Designing a minibinder against a Nocardioides nucleotidyl transferase domain

The target is a polymerase nucleotidyl transferase domain-containing protein from Nocardioides.

Target sequence: MSKTAAPARKPLSGPTGRRVAACRAELLEVLRRHGVTNPEIFGSAARGDDREGSDVDLLVDFPPGTSIIDIIGIQHELEDLLGVPVDLVPRSGLKERVRSRAAKDLLPL

Starting minibinder: SEEEAKLRELLRMFFGSLVKIAERKEYMEEYGGDLSEEDIERIVRKQLRDVFNYFMKMFRIKFLGESPQ

Predicted starting complex, target first:
Amino acid sequence: MSKTAAPARKPLSGPTGRRVAACRAELLEVLRRHGVTNPEIFGSAARGDDREGSDVDLLVDFPPGTSIIDIIGIQHELEDLLGVPVDLVPRSGLKERVRSRAAKDLLPL
Amino acid sequence: SEEEAKLRELLRMFFGSLVKIAERKEYMEEYGGDLSEEDIERIVRKQLRDVFNYFMKMFRIKFLGESPQ
């Protein structure tokens, strides 16, 4: 009985991941209203190894001219929806090594 | 350079936020109803702090190789 290793888990199978899946339509509508496109979830929620209260990491494209305060507002709206912190990461400008690591976890929403 | 362009874009997002925060402050001063000067200052200070914290996080991710997670 040795299921103690870090097994490959189903995507979105942890508590935060399941919350994202349950609220998928509402989450996409918030993003759409703000012109945010191509959302992909990554990190522990995407991998299925998140804990209760774990944040949601989304890789996204923002409309031209988006400022940081705009992004923070969108994050708060998603946080209100999901009940956990949300981190919106702009896709542009990521270092290749960082993109490669995130790509392993990426799951289009 | 590519690195310079990335920094310029991040700085544009940061300074664009400062402009919007100033505009929101003016709006609150004129139309904010029951907001006191102290309430407005508290709101603005929090917005500035949140903007700075996000800027630093993105700087670490984009230039220092930190994980976004």
């Amino acid at each position: 009985m040795s299921k103690t290793a870090a097994p490959a888990r189903k995507p979105l199978s942890g508590p935060t991941g399941r919350r994202v899946a349950a609220c998928r339509a509402e989450l996409l509508e918030v993003l759409r209203r703000h012109g945010v496109t191509n959302p992909e979830i990554f990190g522990s929620a995407a991998r299925g190894d998140d804990r209760e209260g774990s944040d949601v990491d989304l890789l996204v494209d923002f409309p031209p001219g988006t400022s940081i305060i705009d992004i923070i507002g969108i994050q708060h709206e998603l946080e209100d929806l999901l009940g956990v912190p949300v981190d919106l990461v702009p896709r542009s400008g990521l270092k290749e090594r960082v993109r490669s690591r995130a790509a392993k976890d990426l799951l289009p929403l | 350079s590519e690195e310079e362009a990335k920094l310029r874009e991040l700085l544009r997002m940061f300074f664009g936020s400062l402009v919007k925060i100033a505009e929101r402050k003016e709006y609150m001063e004129e139309y904010g109803g029951d907001l006191s000067e102290e309430d407005i200052e508290r709101i603005v200070r929090k917005q500035l702090r949140d903007v700075f914290n996000y800027f630093m996080k993105m700087f670490r991710i984009k230039f220092l190789g930190e994980s976004p997670q």

No experiment stands behind these structures or binding outcomes; all are computed predictions.

Step 1. We began with S67E, in the binder's tail loop, and it ranked worse than the starting design, our baseline. Serine had only grazed target R101, whereas glutamate packed against it and formed a salt bridge. However, binder Q69 lost its contacts with target F42, G43 and R47, so the new charge pair may have come at the expense of the tail's placement.

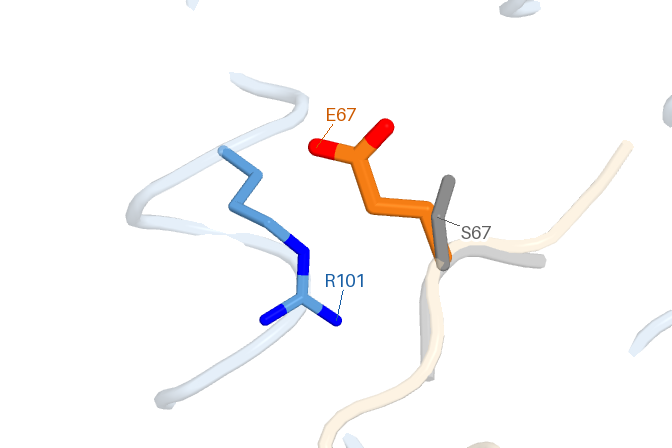
S67E beside target R101, with the old side chain gray, the new one orange and target residues blue. The close-ups each come from a single predicted structure, whose polar contacts are dashed; the text follows the consensus of the predictions, so the two can differ.

Step 2. R24F, in the binder's first helix, was disfavored by the calculation. Arginine had rested against target I69, but phenylalanine found no lasting contact, perhaps because a rigid ring cannot reach as a flexible chain does. Elsewhere, gains along the first helix came with losses at binder K62 and Q69.

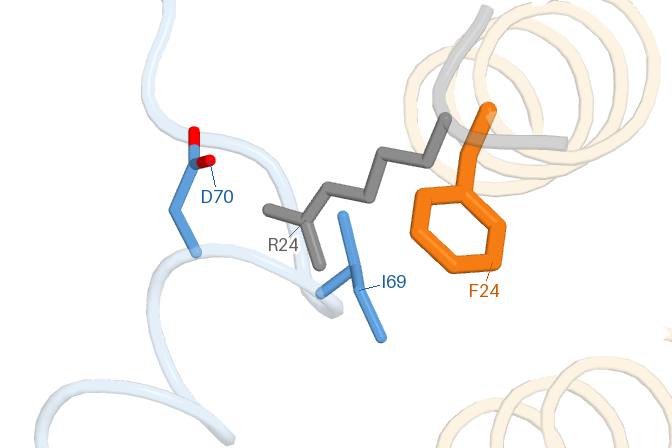
R24F with target I69 and D70.

Step 3. With P68N, in the binder's tail, the modelled interface deteriorated. Proline had nestled against target F42, V89 and V98. Asparagine kept F42 and hydrogen-bonded to target D57, but left both valines, and binder Q69 lost its contacts too. This greasy patch seems to suit a nonpolar ring that also stiffens the loop.

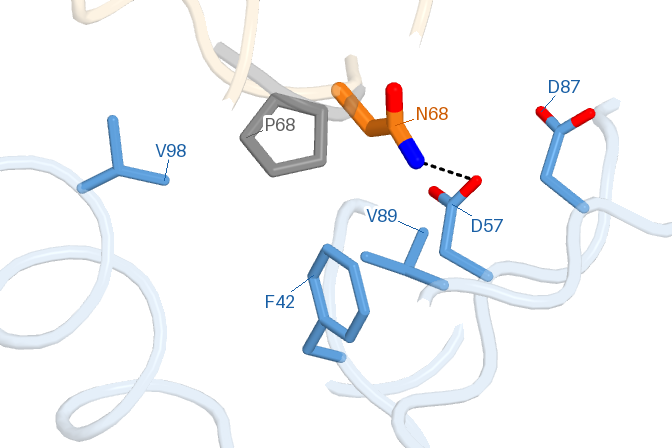
P68N among target F42, D57, D87, V89 and V98.

Step 4. L64S, earlier in the same loop, left the ranking about where it was. Both residues merely brushed target K95, which suggests that the leucine contributed little. Binder K62 lost its hydrogen bond to the backbone of target S92, at no evident cost. We kept the baseline.

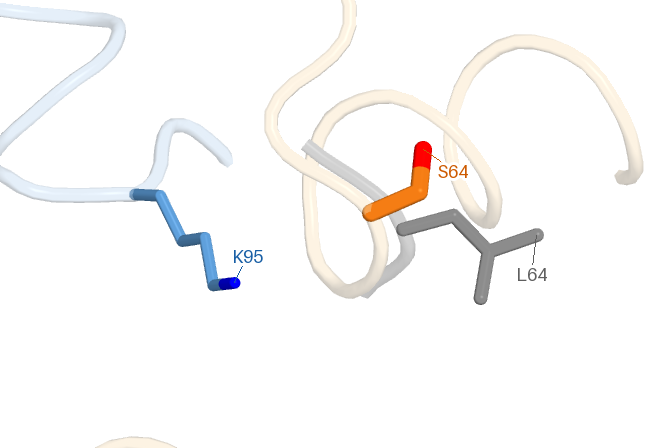
L64S near target K95.

Step 5. F14L, in the first helix, ranked about level with the baseline and was not retained. Neither hydrophobic side chain did more than skim target I68, so the aromatic ring appeared dispensable. Binder Q69 also came away from target F42.

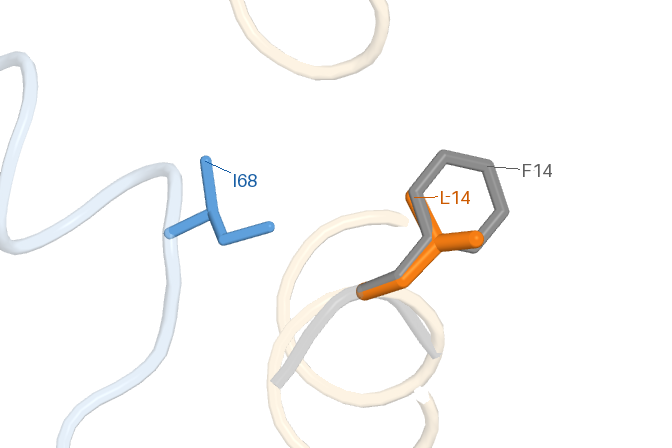
F14L next to target I68.

Step 6. The calculation strongly disfavored V51W, in the binder's second helix. Valine had fitted against target I68, I69 and I72, a hydrophobic cluster on a target helix. With tryptophan, the binder could not be placed reliably, so we had no new contacts to read. The likeliest explanation is that the large indole did not fit.

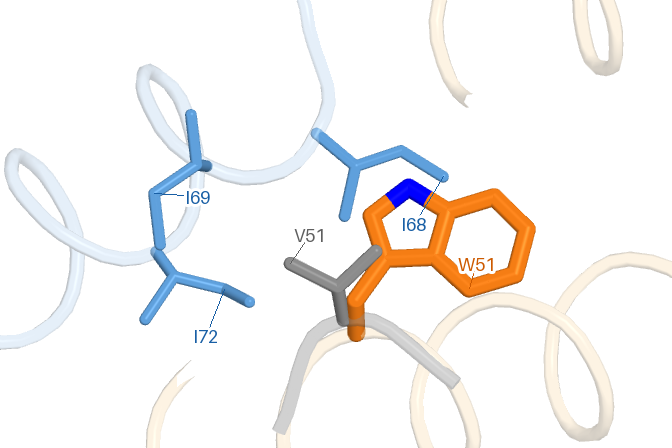
V51W, laid onto the earlier design's pose, with target I68, I69 and I72.

Step 7. F63Q, at the end of the second helix, ranked far worse. Phenylalanine had hydrogen-bonded to target K95 through its own backbone, which glutamine could also do in principle, yet the variant had no dependable pose. That contact does not explain the result; the ring may have supported the binder's own fold.

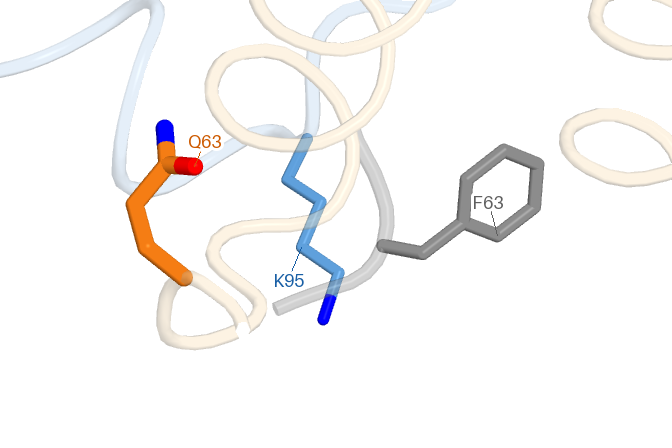
F63Q, laid onto the earlier design's pose, with target K95.

Step 8. After S17A, in the first helix, the modelled interface deteriorated sharply. Serine had packed against target I69 and hydrogen-bonded to the backbone of I68 and I69. Alanine lacks the hydroxyl, and the pose became uncertain. Backbone groups near the start of a helix often need an outside partner, and this serine probably supplied one.

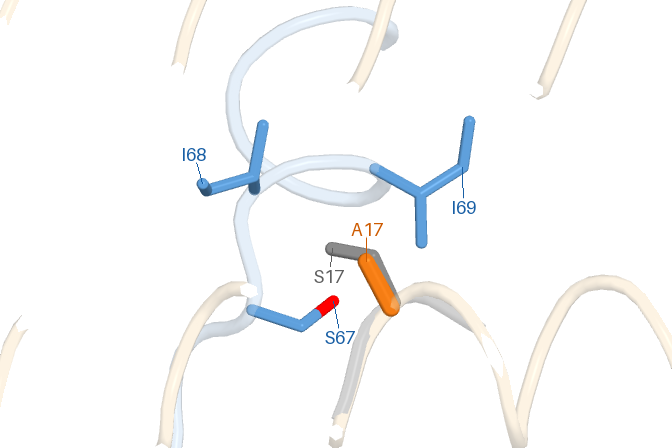
S17A with target S67, I68 and I69.

Step 9. K62M, late in the second helix, was favored by the calculation and became the baseline. Lysine had lain against target G93 and hydrogen-bonded to the backbone of S92; methionine kept only the G93 contact. Binder F14 now packed against target I68, while binder F63, P68 and Q69 lost contacts. These shifts do not clearly explain the gain, but shedding a positive charge near target K95 and R97 may have helped.

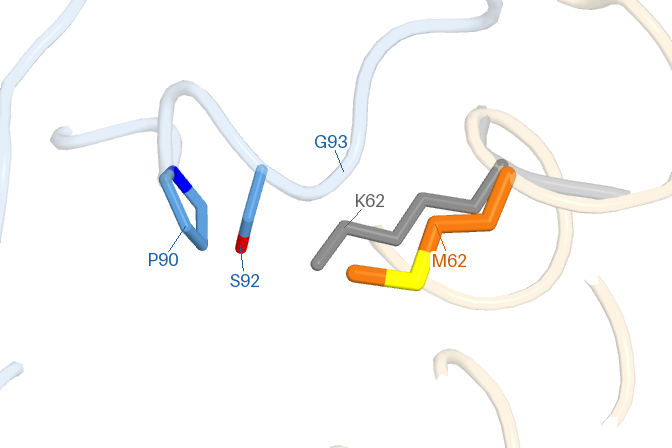
K62M with target P90, S92 and G93.

Step 10. D39E, in the second helix, made no real difference to the ranking, and the baseline stood. Neither residue held a contact with the target. Lengthening an acidic side chain away from the interface would be expected to matter little.

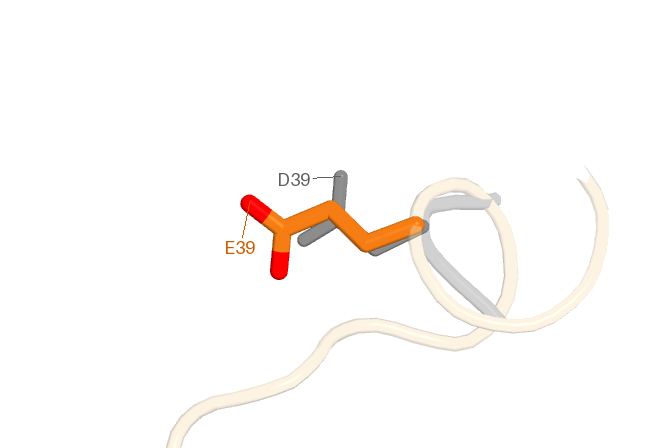
D39E, with no target residue close enough to be drawn.

Step 11. M58I, also in the second helix, ranked about the same and was set aside. Methionine had spanned target V89 and P90, while the shorter, branched isoleucine reached only P90. Either nonpolar side chain seemed adequate against this target strand.

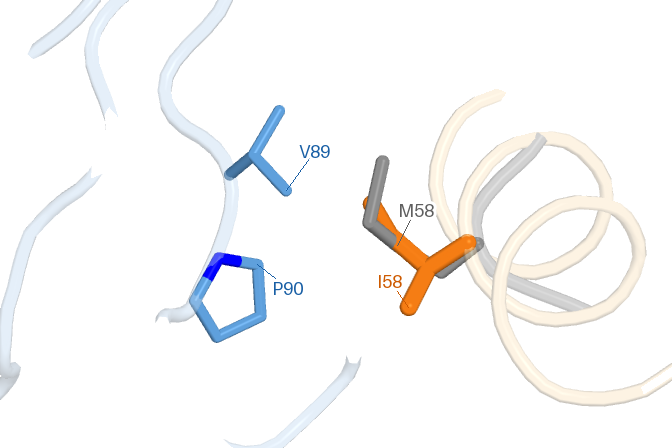
M58I with target V89 and P90.

Step 12. With I21V, in the first helix, the modelled interface held steady. Valine packed against target I69 as isoleucine had, so the extra carbon was apparently unnecessary. The baseline kept its isoleucine.

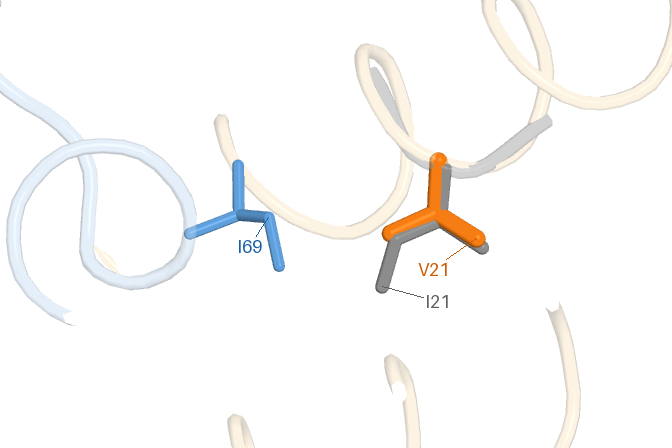
I21V beside target I69.

Step 13. M13W, in the first helix, ranked far worse. Methionine had packed against target S67, I68 and I71, with a backbone-to-backbone hydrogen bond to I68. Tryptophan kept all of this, reached target F62, T66 and P90, and hydrogen-bonded to the T66 backbone; binder P68 also gained packing. The contacts alone would not have predicted this result. The rigid indole may have crowded a space that flexible methionine filled comfortably.

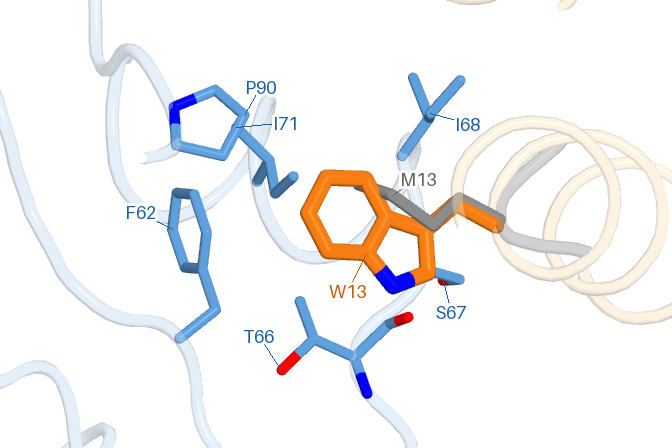
M13W among target F62, T66, S67, I68, I71 and P90.

Step 14. V51W, now on the baseline carrying K62M, was again heavily disfavored. Valine's fit against target I68, I69 and I72 gave way to a complex with no trustworthy pose. Seeing this in both backgrounds strengthened the inference that room here is limited.

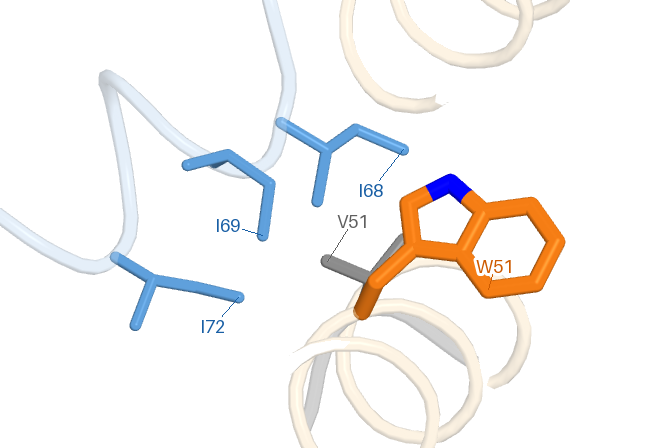
V51W with target I68, I69 and I72.

Step 15. F14L, on the same baseline, again left the ranking essentially unchanged. This time phenylalanine had been packing against target I68, whereas leucine only grazed it, and binder P68 gained contact with target V89. The ring's contact seemed to be worth little, though the baseline retained it.

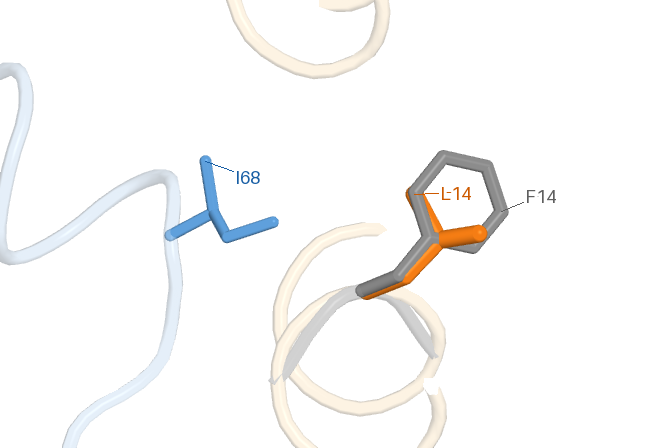
F14L near target I68.

Step 16. With G16A, in the first helix, the modelled interface improved, and we carried the substitution forward alongside K62M. Alanine, like glycine, barely reached target S67, although binder P68 regained its packing against target V98. Direct contact therefore offers little explanation. Alanine favors a helix more than glycine does, and may have steadied the turn carrying binder M13 and S17.

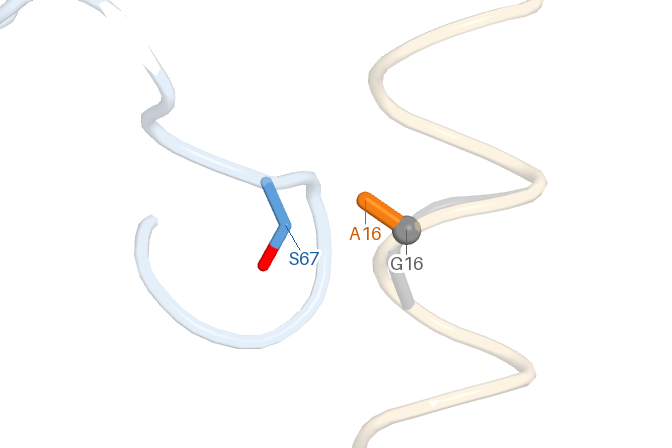
G16A beside target S67.

Step 17. M62Q ranked on a par with the baseline, so methionine stayed. Glutamine lay against target G93 just as methionine had. Since a neutral polar residue served about as well, the earlier gain more plausibly came from removing lysine's charge than from adding hydrophobicity.

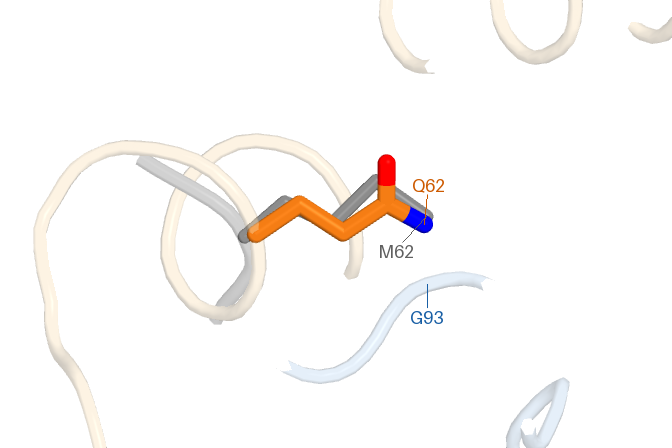
M62Q with target G93.

The best design was thus G16A+K62M. It ranked far better than the start, and its interface was predicted with confidence.

Final minibinder: SEEEAKLRELLRMFFASLVKIAERKEYMEEYGGDLSEEDIERIVRKQLRDVFNYFMKMFRIMFLGESPQ

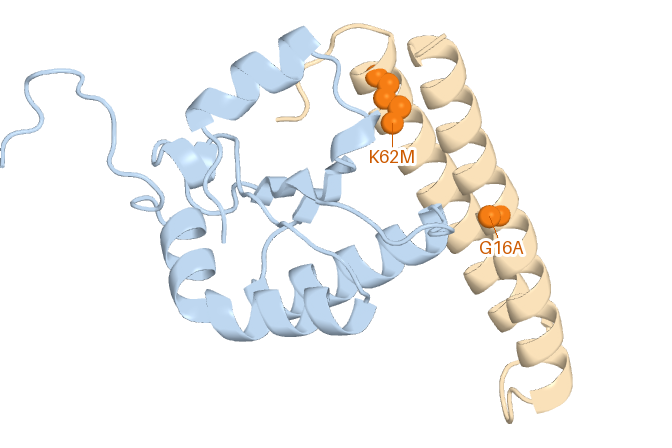
The final complex, with the target pale blue, the binder pale orange and side chains that differ from the start as orange spheres.

What, then, did this target want? The predictions favored a close fit around target I68, I69, I71 and I72, with compact valine at binder position 51, flexible methionine at 13, and a serine hydroxyl at 17 to meet the target backbone. Binder Y54 and F55 also packed against this cluster, and salt bridges joined binder K20 to target D70 and binder K57 to target D87, though none of these residues was varied.

Around that core, the calculation preferred helix-forming alanine at binder position 16, an uncharged side chain at 62 against target G93, and proline at 68 against target F42 and V98. Similar hydrophobic residues were interchangeable at 14, 21 and 58. It argued against tryptophan at 13 or 51, alanine at 17, and replacing binder F63 with glutamine or R24 with phenylalanine. It also disfavored adding polar contacts in the tail where existing ones were lost in exchange. Fit, and probably a steady helix, counted for more in these predictions than extra contacts did.